The target is the probable GTP-binding protein EngB from Lactobacillus delbrueckii subsp. bulgaricus.

Target sequence: MIINQSEFSVSAVKASQYPEGGLDEIALAGRSNVGKSSFINTLLQRKNLARTSSSPGKTQTLNFYRVDSDQADFYLVDVPGYGYAKVSKKQREEFGEMIQDYLETRAYLKGLILMIDGRHEPTVDDIAMYDYAQYLNLPILLVATKMDKIKKNAFNKTEAAFRKHLNLNKDNVTFLPFSSVTKLNVDQVKDWIQARLYEE

Starting minibinder sequence: MEELLKKLPKDLQDAFDKFMDKQYKEYEEYKKEHGDNYKFGSFSSWDMWRFRAEHKDLFDKYLTEDELEEFIKEFFSQ

Predicted starting complex, target first:
Amino acid sequence: MIINQSEFSVSAVKASQYPEGGLDEIALAGRSNVGKSSFINTLLQRKNLARTSSSPGKTQTLNFYRVDSDQADFYLVDVPGYGYAKVSKKQREEFGEMIQDYLETRAYLKGLILMIDGRHEPTVDDIAMYDYAQYLNLPILLVATKMDKIKKNAFNKTEAAFRKHLNLNKDNVTFLPFSSVTKLNVDQVKDWIQARLYEE
Amino acid sequence: MEELLKKLPKDLQDAFDKFMDKQYKEYEEYKKEHGDNYKFGSFSSWDMWRFRAEHKDLFDKYLTEDELEEFIKEFFSQ
């Protein structure tokens, strides 16, 4: 898959604000500091397309990025980061409502890329998001980020730690190590996305 | 849900009772400010997935996948 063009489309907090037109959607989820903006910019070959608010108290939104490729046009949907250490009760409630409305009801959602920092074991929030996606029967690409900071001979230990906390013996989940720095497995991410866009 | 809860160890039953008490208290505060726009199960959805994740080993040991799905569906229907 070759990316011809990409652009920010819209921010949404509720279903009435989601894009029209029926393009397929791939969601990105992960903790606030997992490197999601770097992942988006690396995948789409941009420097500053995806930006994250630096203020923890700001309203969190779904951010829709339109991607035009040689294979298909689609939305990459940036889900707000979870597991913020200093979130208010109101922000936690707003996050829950937003992800429930999107993940459970959006017919064009074809899969979820769940990003987890490969240097650490999955957190409670990572496990919760994974199990929620499994409950919804979504196709899951499980991406271990920041793998440039891990010795090559330790990659099996990272996968084993993920398998210890996440039930990966499911037909709907694929595991990939990833790095925005070295561009490790960028093409395999694109291949996974393309396979979701041709499924009915 | 009450019948499936009885299949879990007492420690987890007690933790779930405390979890539910906290969720009901927060939901009543939410309703005072925002009305009945969301059901309790919807309001508590993310926190329920976190609670399950915190106790995943015990849930998986004492409930089958079908029983867990039934437990979760009943929780979200509230």

All structures and binding outcomes here are computed predictions, and none has been measured in an experiment.

Q: Trial 1 makes S42T/R52H in the binder's helix 3, where Ser42 hydrogen-bonds to target Gln100 and Arg52 forms a salt bridge with target Asp131. What happens?

A: Predicted binding is about the same, so the starting design remains the baseline, the best design so far. Thr42 only grazes Gln100, and His52 rests against Asp131 without a salt bridge. Neither original polar bond seems essential.

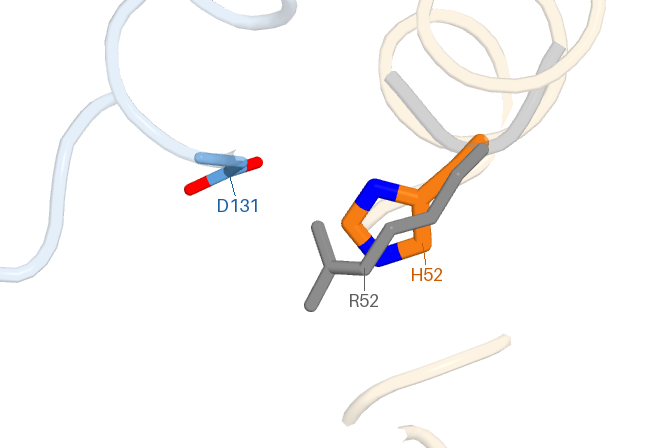
R52H beside target Asp131, with the old side chain in gray, the new one in orange and the target in blue. These views use one predicted model apiece and draw its polar contacts as dashes; only those that persist from model to model count as bonds in the text.

Q: Binder loop residue Tyr38 lies against target Glu97 and hydrogen-bonds to target Asp101, while Asp47 in helix 3 pairs with target Arg92. How does Y38N/D47Y fare in trial 2?

A: Predicted affinity decreases, and the pair is dropped. Asn38 hydrogen-bonds to Glu97, while Tyr47 leans on Arg92 and hydrogen-bonds to the target backbone at Arg92 and Glu93. These bonds may not repay the lost ring packing and salt bridge, though either mutation could be responsible.

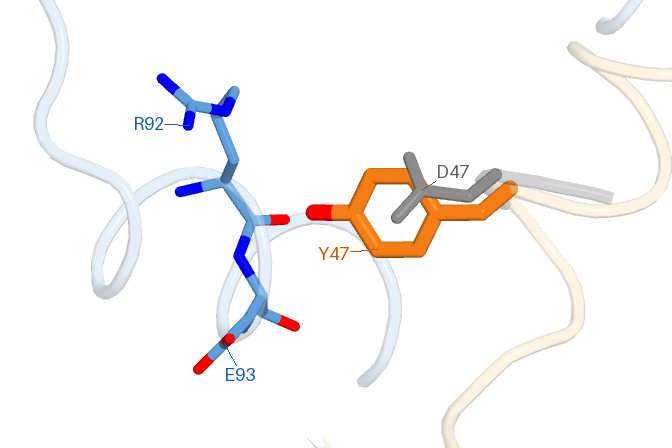
D47Y with target Arg92 and Glu93.

Q: Glu26 in binder helix 2 touches target Lys89 and forms a salt bridge with target Arg92, but sits near the target's like-charged Glu93. What does E26A do in trial 3?

A: Predicted affinity hardly moves, and the baseline stands. Ala26 just brushes Glu93. Losing an attraction and a repulsion together may roughly cancel out.

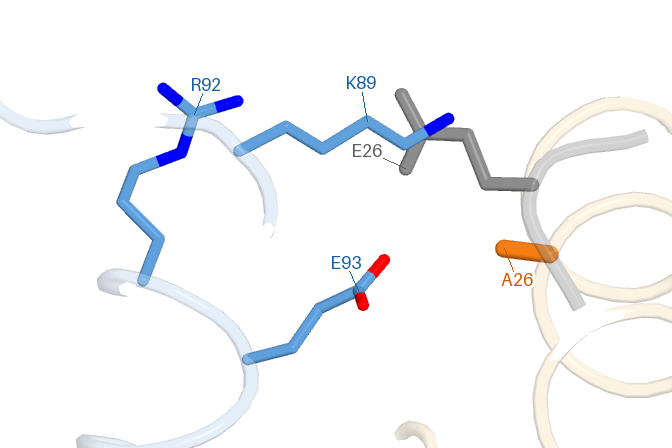
E26A with target Lys89, Arg92 and Glu93.

Q: Trial 4 is A53L. Ala53 in binder helix 3 nestles against target Val124, Ile127 and Ala128. How does leucine compare?

A: Predicted binding is far weaker, so alanine stays. The binder can no longer be placed reliably on the target. The patch is hydrophobic, but probably too close to the helix to admit leucine.

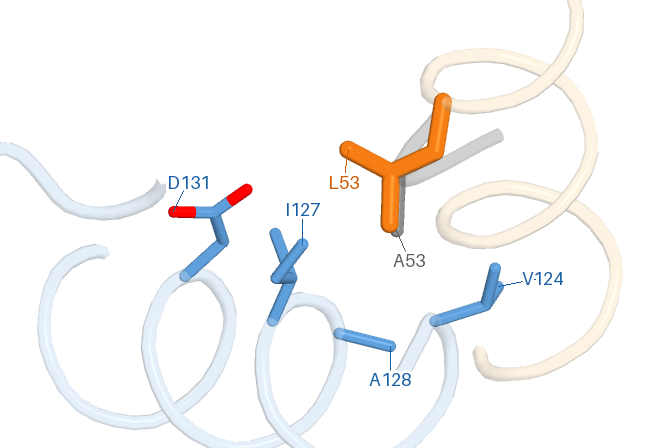
A53L with target Val124, Ile127, Ala128 and Asp131.

Q: Binder Arg50 in helix 3 forms a salt bridge with target Asp125, and Lys73 in helix 4 lies against target Tyr135. What follows from R50Q/K73R in trial 5?

A: Predicted binding is essentially unchanged, and neither mutation is kept. Gln50 hydrogen-bonds to Asp125 and Arg73 still meets Tyr135, so each appears to cover much of the old role.

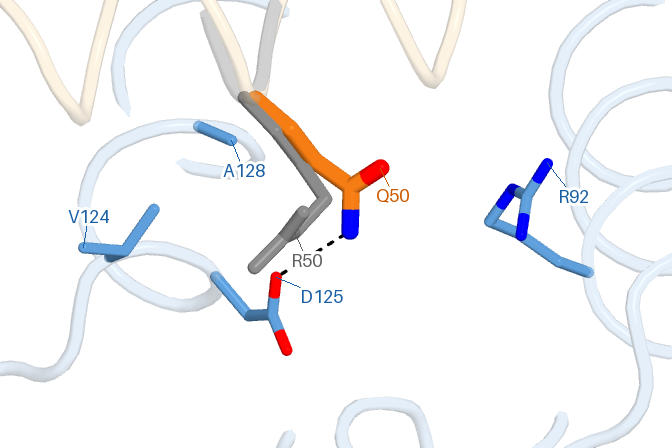
R50Q with target Arg92, Val124, Asp125 and Ala128.

Q: Trial 6 brings S45I/K56Y to binder helix 3. Ser45 scarcely reaches target Gln100, while Lys56 touches target Ile127 and pairs with target Asp131. What is the result?

A: Predicted affinity stays about level, leaving the baseline in place. Ile45 contacts target Gln100 and Tyr132. Tyr56 sits against target Ile127 and His165, hydrogen-bonding to the latter. The added packing may simply offset the lost salt bridge.

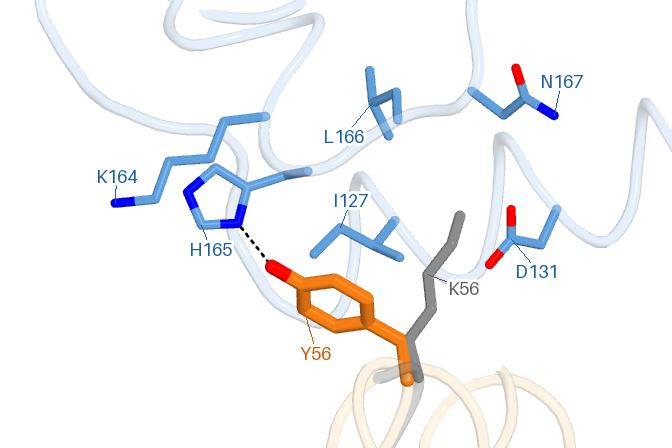
K56Y with nearby target residues, including Ile127, Asp131 and His165.

Q: In binder helix 3, Phe43 touches target Glu93, and Trp49 spans target Ala128, Asp131, Tyr132 and Tyr135. How does trial 7, F43Y/W49V, turn out?

A: Predicted binding is weaker, and both mutations are discarded. Tyr43 hydrogen-bonds to Glu93 and, through its backbone, to target Gln100. Val49 no longer reaches Asp131, and binder Trp46 loses target Phe95. Valine may cover this surface too sparsely, although its effect is not isolated.

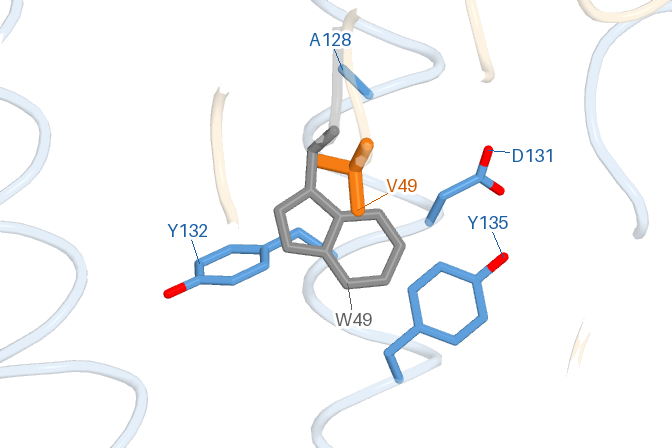
W49V with target Ala128, Asp131, Tyr132 and Tyr135.

Q: Trial 8 makes K56Y/E65Q. Binder Lys56 contacts target Ile127 and Asp131, and Glu65 in helix 4 forms a salt bridge with target Lys170. What is the effect?

A: Predicted affinity decreases sharply, and the baseline holds. No dependable binding arrangement emerges. K56Y is tolerated alongside S45I, so the cause may be E65Q or the removal of both salt bridges at once.

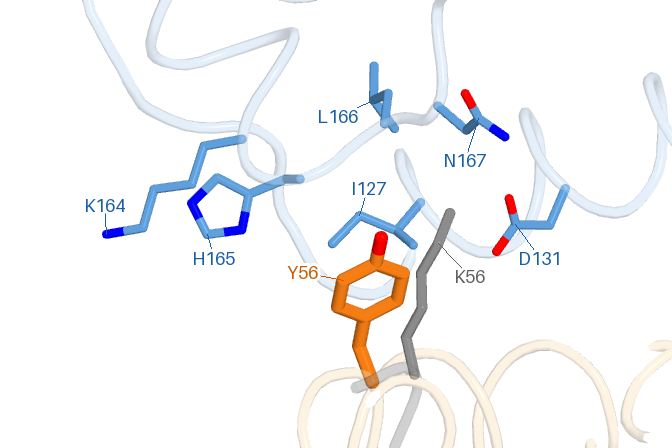
K56Y with target Ile127, Asp131 and the stretch from Lys164 to Asn167.

Q: Binder Lys73 rests on target Tyr135. What does K73W alone do in trial 9?

A: Predicted binding becomes much weaker, and lysine is retained. The binder's placement is uncertain, so contacts cannot explain the loss. Since arginine is tolerated in trial 5, this position may suit a flexible, positive side chain better than a bulky ring.

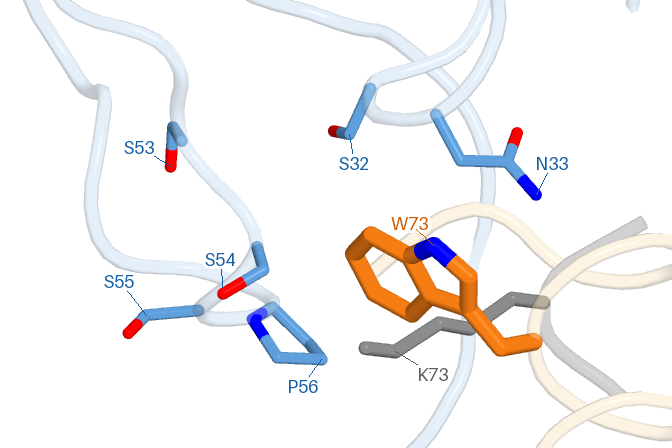
K73W, with the old binder laid onto the new pose, near target Ser32, Asn33 and Ser53 to Pro56.

Q: Trial 10 is W49Y/E65W. Binder Trp49 covers the target patch around Tyr132, and binder Glu65 pairs with target Lys170. What happens when both change?

A: There is a large decrease in predicted affinity, and the pair is set aside. The binder shifts: Tyr49 hydrogen-bonds to target Gln100 while touching Tyr132, and Trp65 settles on target Asp131, Tyr132 and Tyr135. The new tryptophan may be claiming the old one's site and pulling the binder out of register.

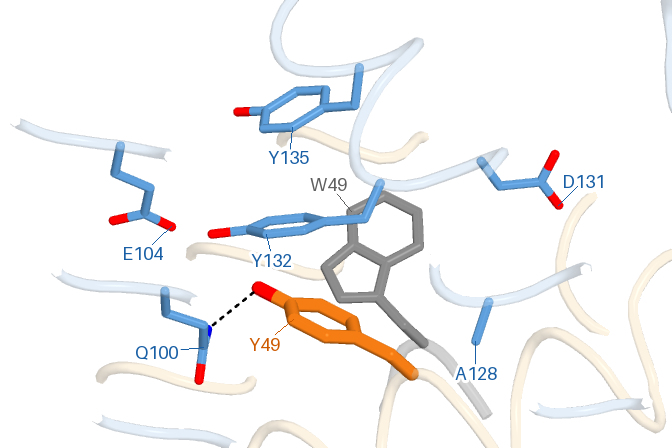
W49Y with nearby target residues, including Gln100, Asp131, Tyr132 and Tyr135.

Q: Glu29 in binder helix 2 forms a salt bridge with target Lys89. Trial 11, E29Y/W49V, replaces it along with the tryptophan on the target's Tyr132 patch. How does it compare?

A: Predicted binding is far weaker, so nothing carries forward. Tyr29 merely skims target Glu93, and Val49 keeps only target Ala128 and Tyr132. Every variant lacking Trp49 has lost ground, suggesting its broad ring matters, though each also carries another mutation.

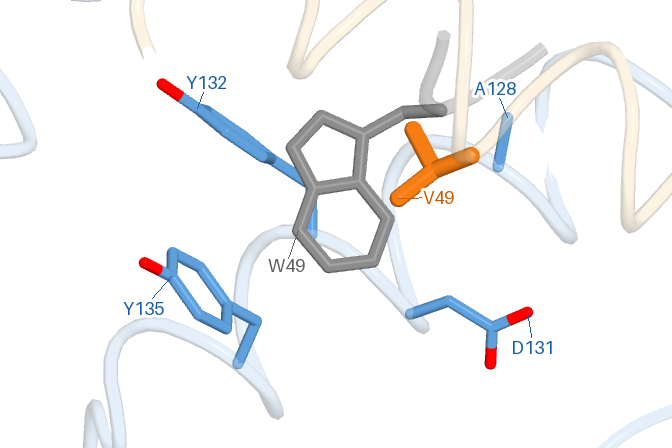
W49V beside target Ala128, Asp131, Tyr132 and Tyr135.

Q: Trial 12 makes Y38K in the binder loop, where tyrosine contacts target Glu97 and Asp101. What does lysine do there?

A: Predicted affinity increases slightly, and this becomes the baseline. Lys38 still lies along Glu97 and now forms a salt bridge with it. A positive charge probably suits this acidic stretch of the target.

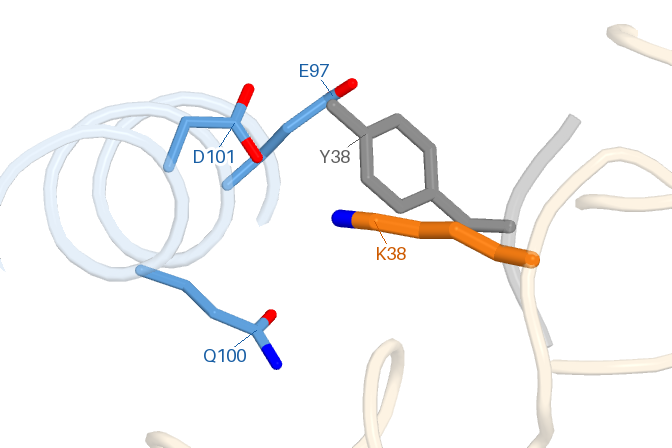
Y38K with target Glu97, Gln100 and Asp101.

Q: Binder loop residue Asn37 has no consistent target contact, and Ser45 only brushes target Gln100, Glu104 and Tyr132. What comes of N37K/S45M in trial 13?

A: Predicted binding is stronger, and both mutations join the baseline. Met45 fits against target Gly96, Ile99, Gln100 and Tyr132, while Lys37 finds no lasting partner in this variant. Methionine plausibly fills space that serine leaves empty, but the added charge near the acidic stretch may also contribute.

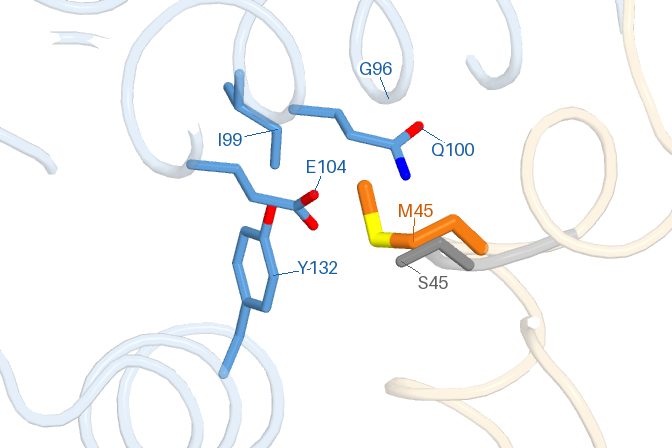
S45M with target Gly96, Ile99, Gln100, Glu104 and Tyr132.

Q: Trial 14 is S42T/A53S. Binder Ser42 now lightly touches target Gln100, and Ala53 sits against target Val124, Ile127 and Ala128. What is the outcome?

A: Predicted affinity decreases, and neither mutation is adopted. Thr42 behaves much like serine. Ser53 keeps its neighbors and hydrogen-bonds to the Val124 backbone, but binder Met45 loses target Gly96 and Ile99. A hydroxyl may be costly to bury in the hydrophobic patch, though S42T could share the blame.

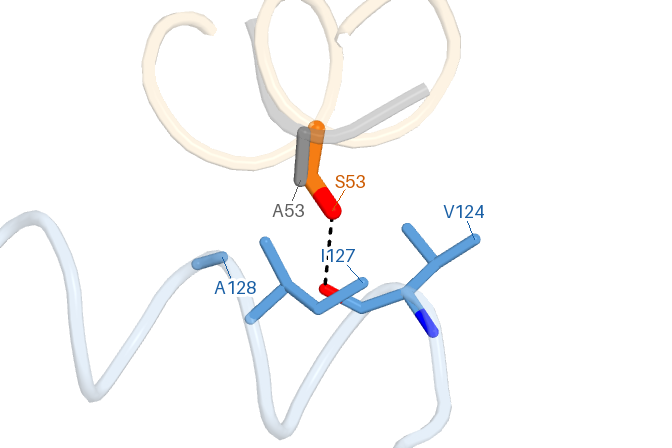
A53S with target Val124, Ile127 and Ala128.

Q: Ser44 in binder helix 3 makes no regular target contact, while Ile72 in helix 4 leans on target Tyr135. How does S44A/I72M do in trial 15?

A: Predicted binding is slightly stronger, so both mutations carry forward. Ala44 has no steady partner either, and Met72 only grazes Tyr135. The contacts do not explain the gain, although alanine's preference for helices might help.

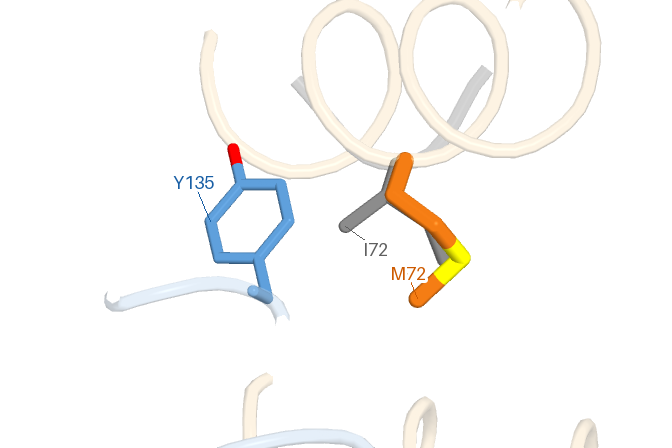
I72M with target Tyr135.

Q: Trial 16 makes R50Y/E69W. Binder Arg50 pairs with target Asp125, and Glu69 in helix 4 touches target Tyr135. What do aromatic rings do here?

A: Predicted affinity is about the same, and the baseline is kept. Tyr50 contacts target Tyr84, Val124 and Asp125, and Trp69 contacts target Gln134 and Tyr135. These gains may be offset by the missing salt bridge and by binder Trp49 and Lys73 losing target Ala128 and Tyr135, respectively.

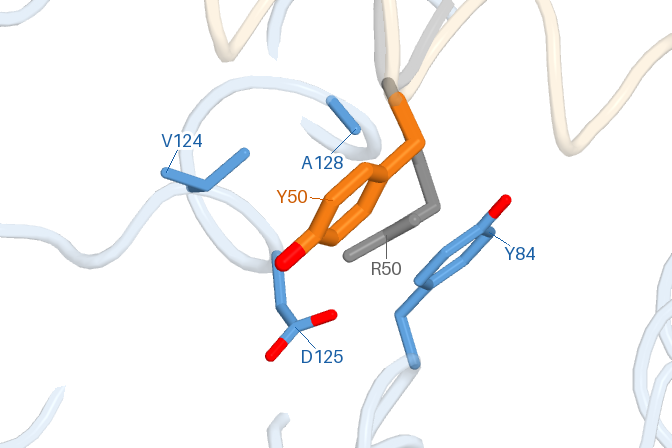
R50Y with target Tyr84, Val124, Asp125 and Ala128.

The best design overall comes from trial 15 and carries N37K/Y38K/S44A/S45M/I72M. Its predicted binding is far stronger than the starting design's, and its interface is modelled with confidence.

Final sequence: MEELLKKLPKDLQDAFDKFMDKQYKEYEEYKKEHGDKKKFGSFAMWDMWRFRAEHKDLFDKYLTEDELEEFMKEFFSQ

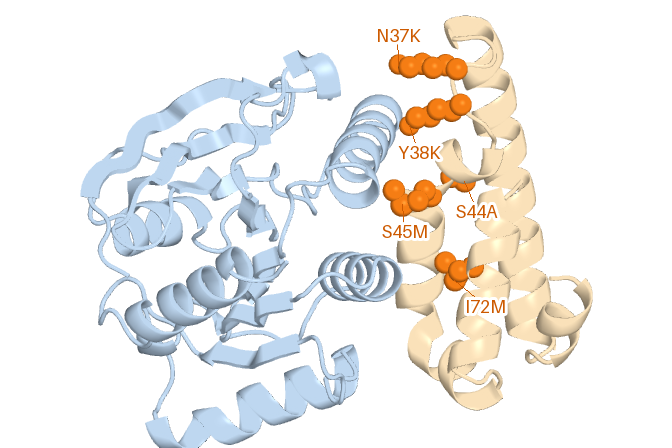
The final complex, with the target in pale blue, the binder in pale orange and side chains that differ from the start as orange spheres.

Against EngB, the predictions favor a hydrophobic face on binder helix 3. Met45 reaches target Gly96 and Ile99, Trp46 (never varied) meets target Phe95 and Met129, and Trp49 spreads across target Ala128, Tyr132 and Tyr135. Binder position 53 does best small and nonpolar, as alanine.

Around that face, they favor complementary charges. In the final model, binder Lys37 and Lys38 pair with target Glu97 and Glu93, while binder Glu29, Asp47 and Glu65 pair with target Lys89, Arg92 and Lys170. Lysine or arginine suits binder position 73, beside target Tyr135. Binder positions 26, 50 and 52 appear more forgiving.

The predictions argue against leucine at binder position 53 and tryptophan at 73. On the less direct evidence of paired mutations, they also disfavor serine at 53, replacing Trp49, and removing the acidic side chains at 29, 47 and 65.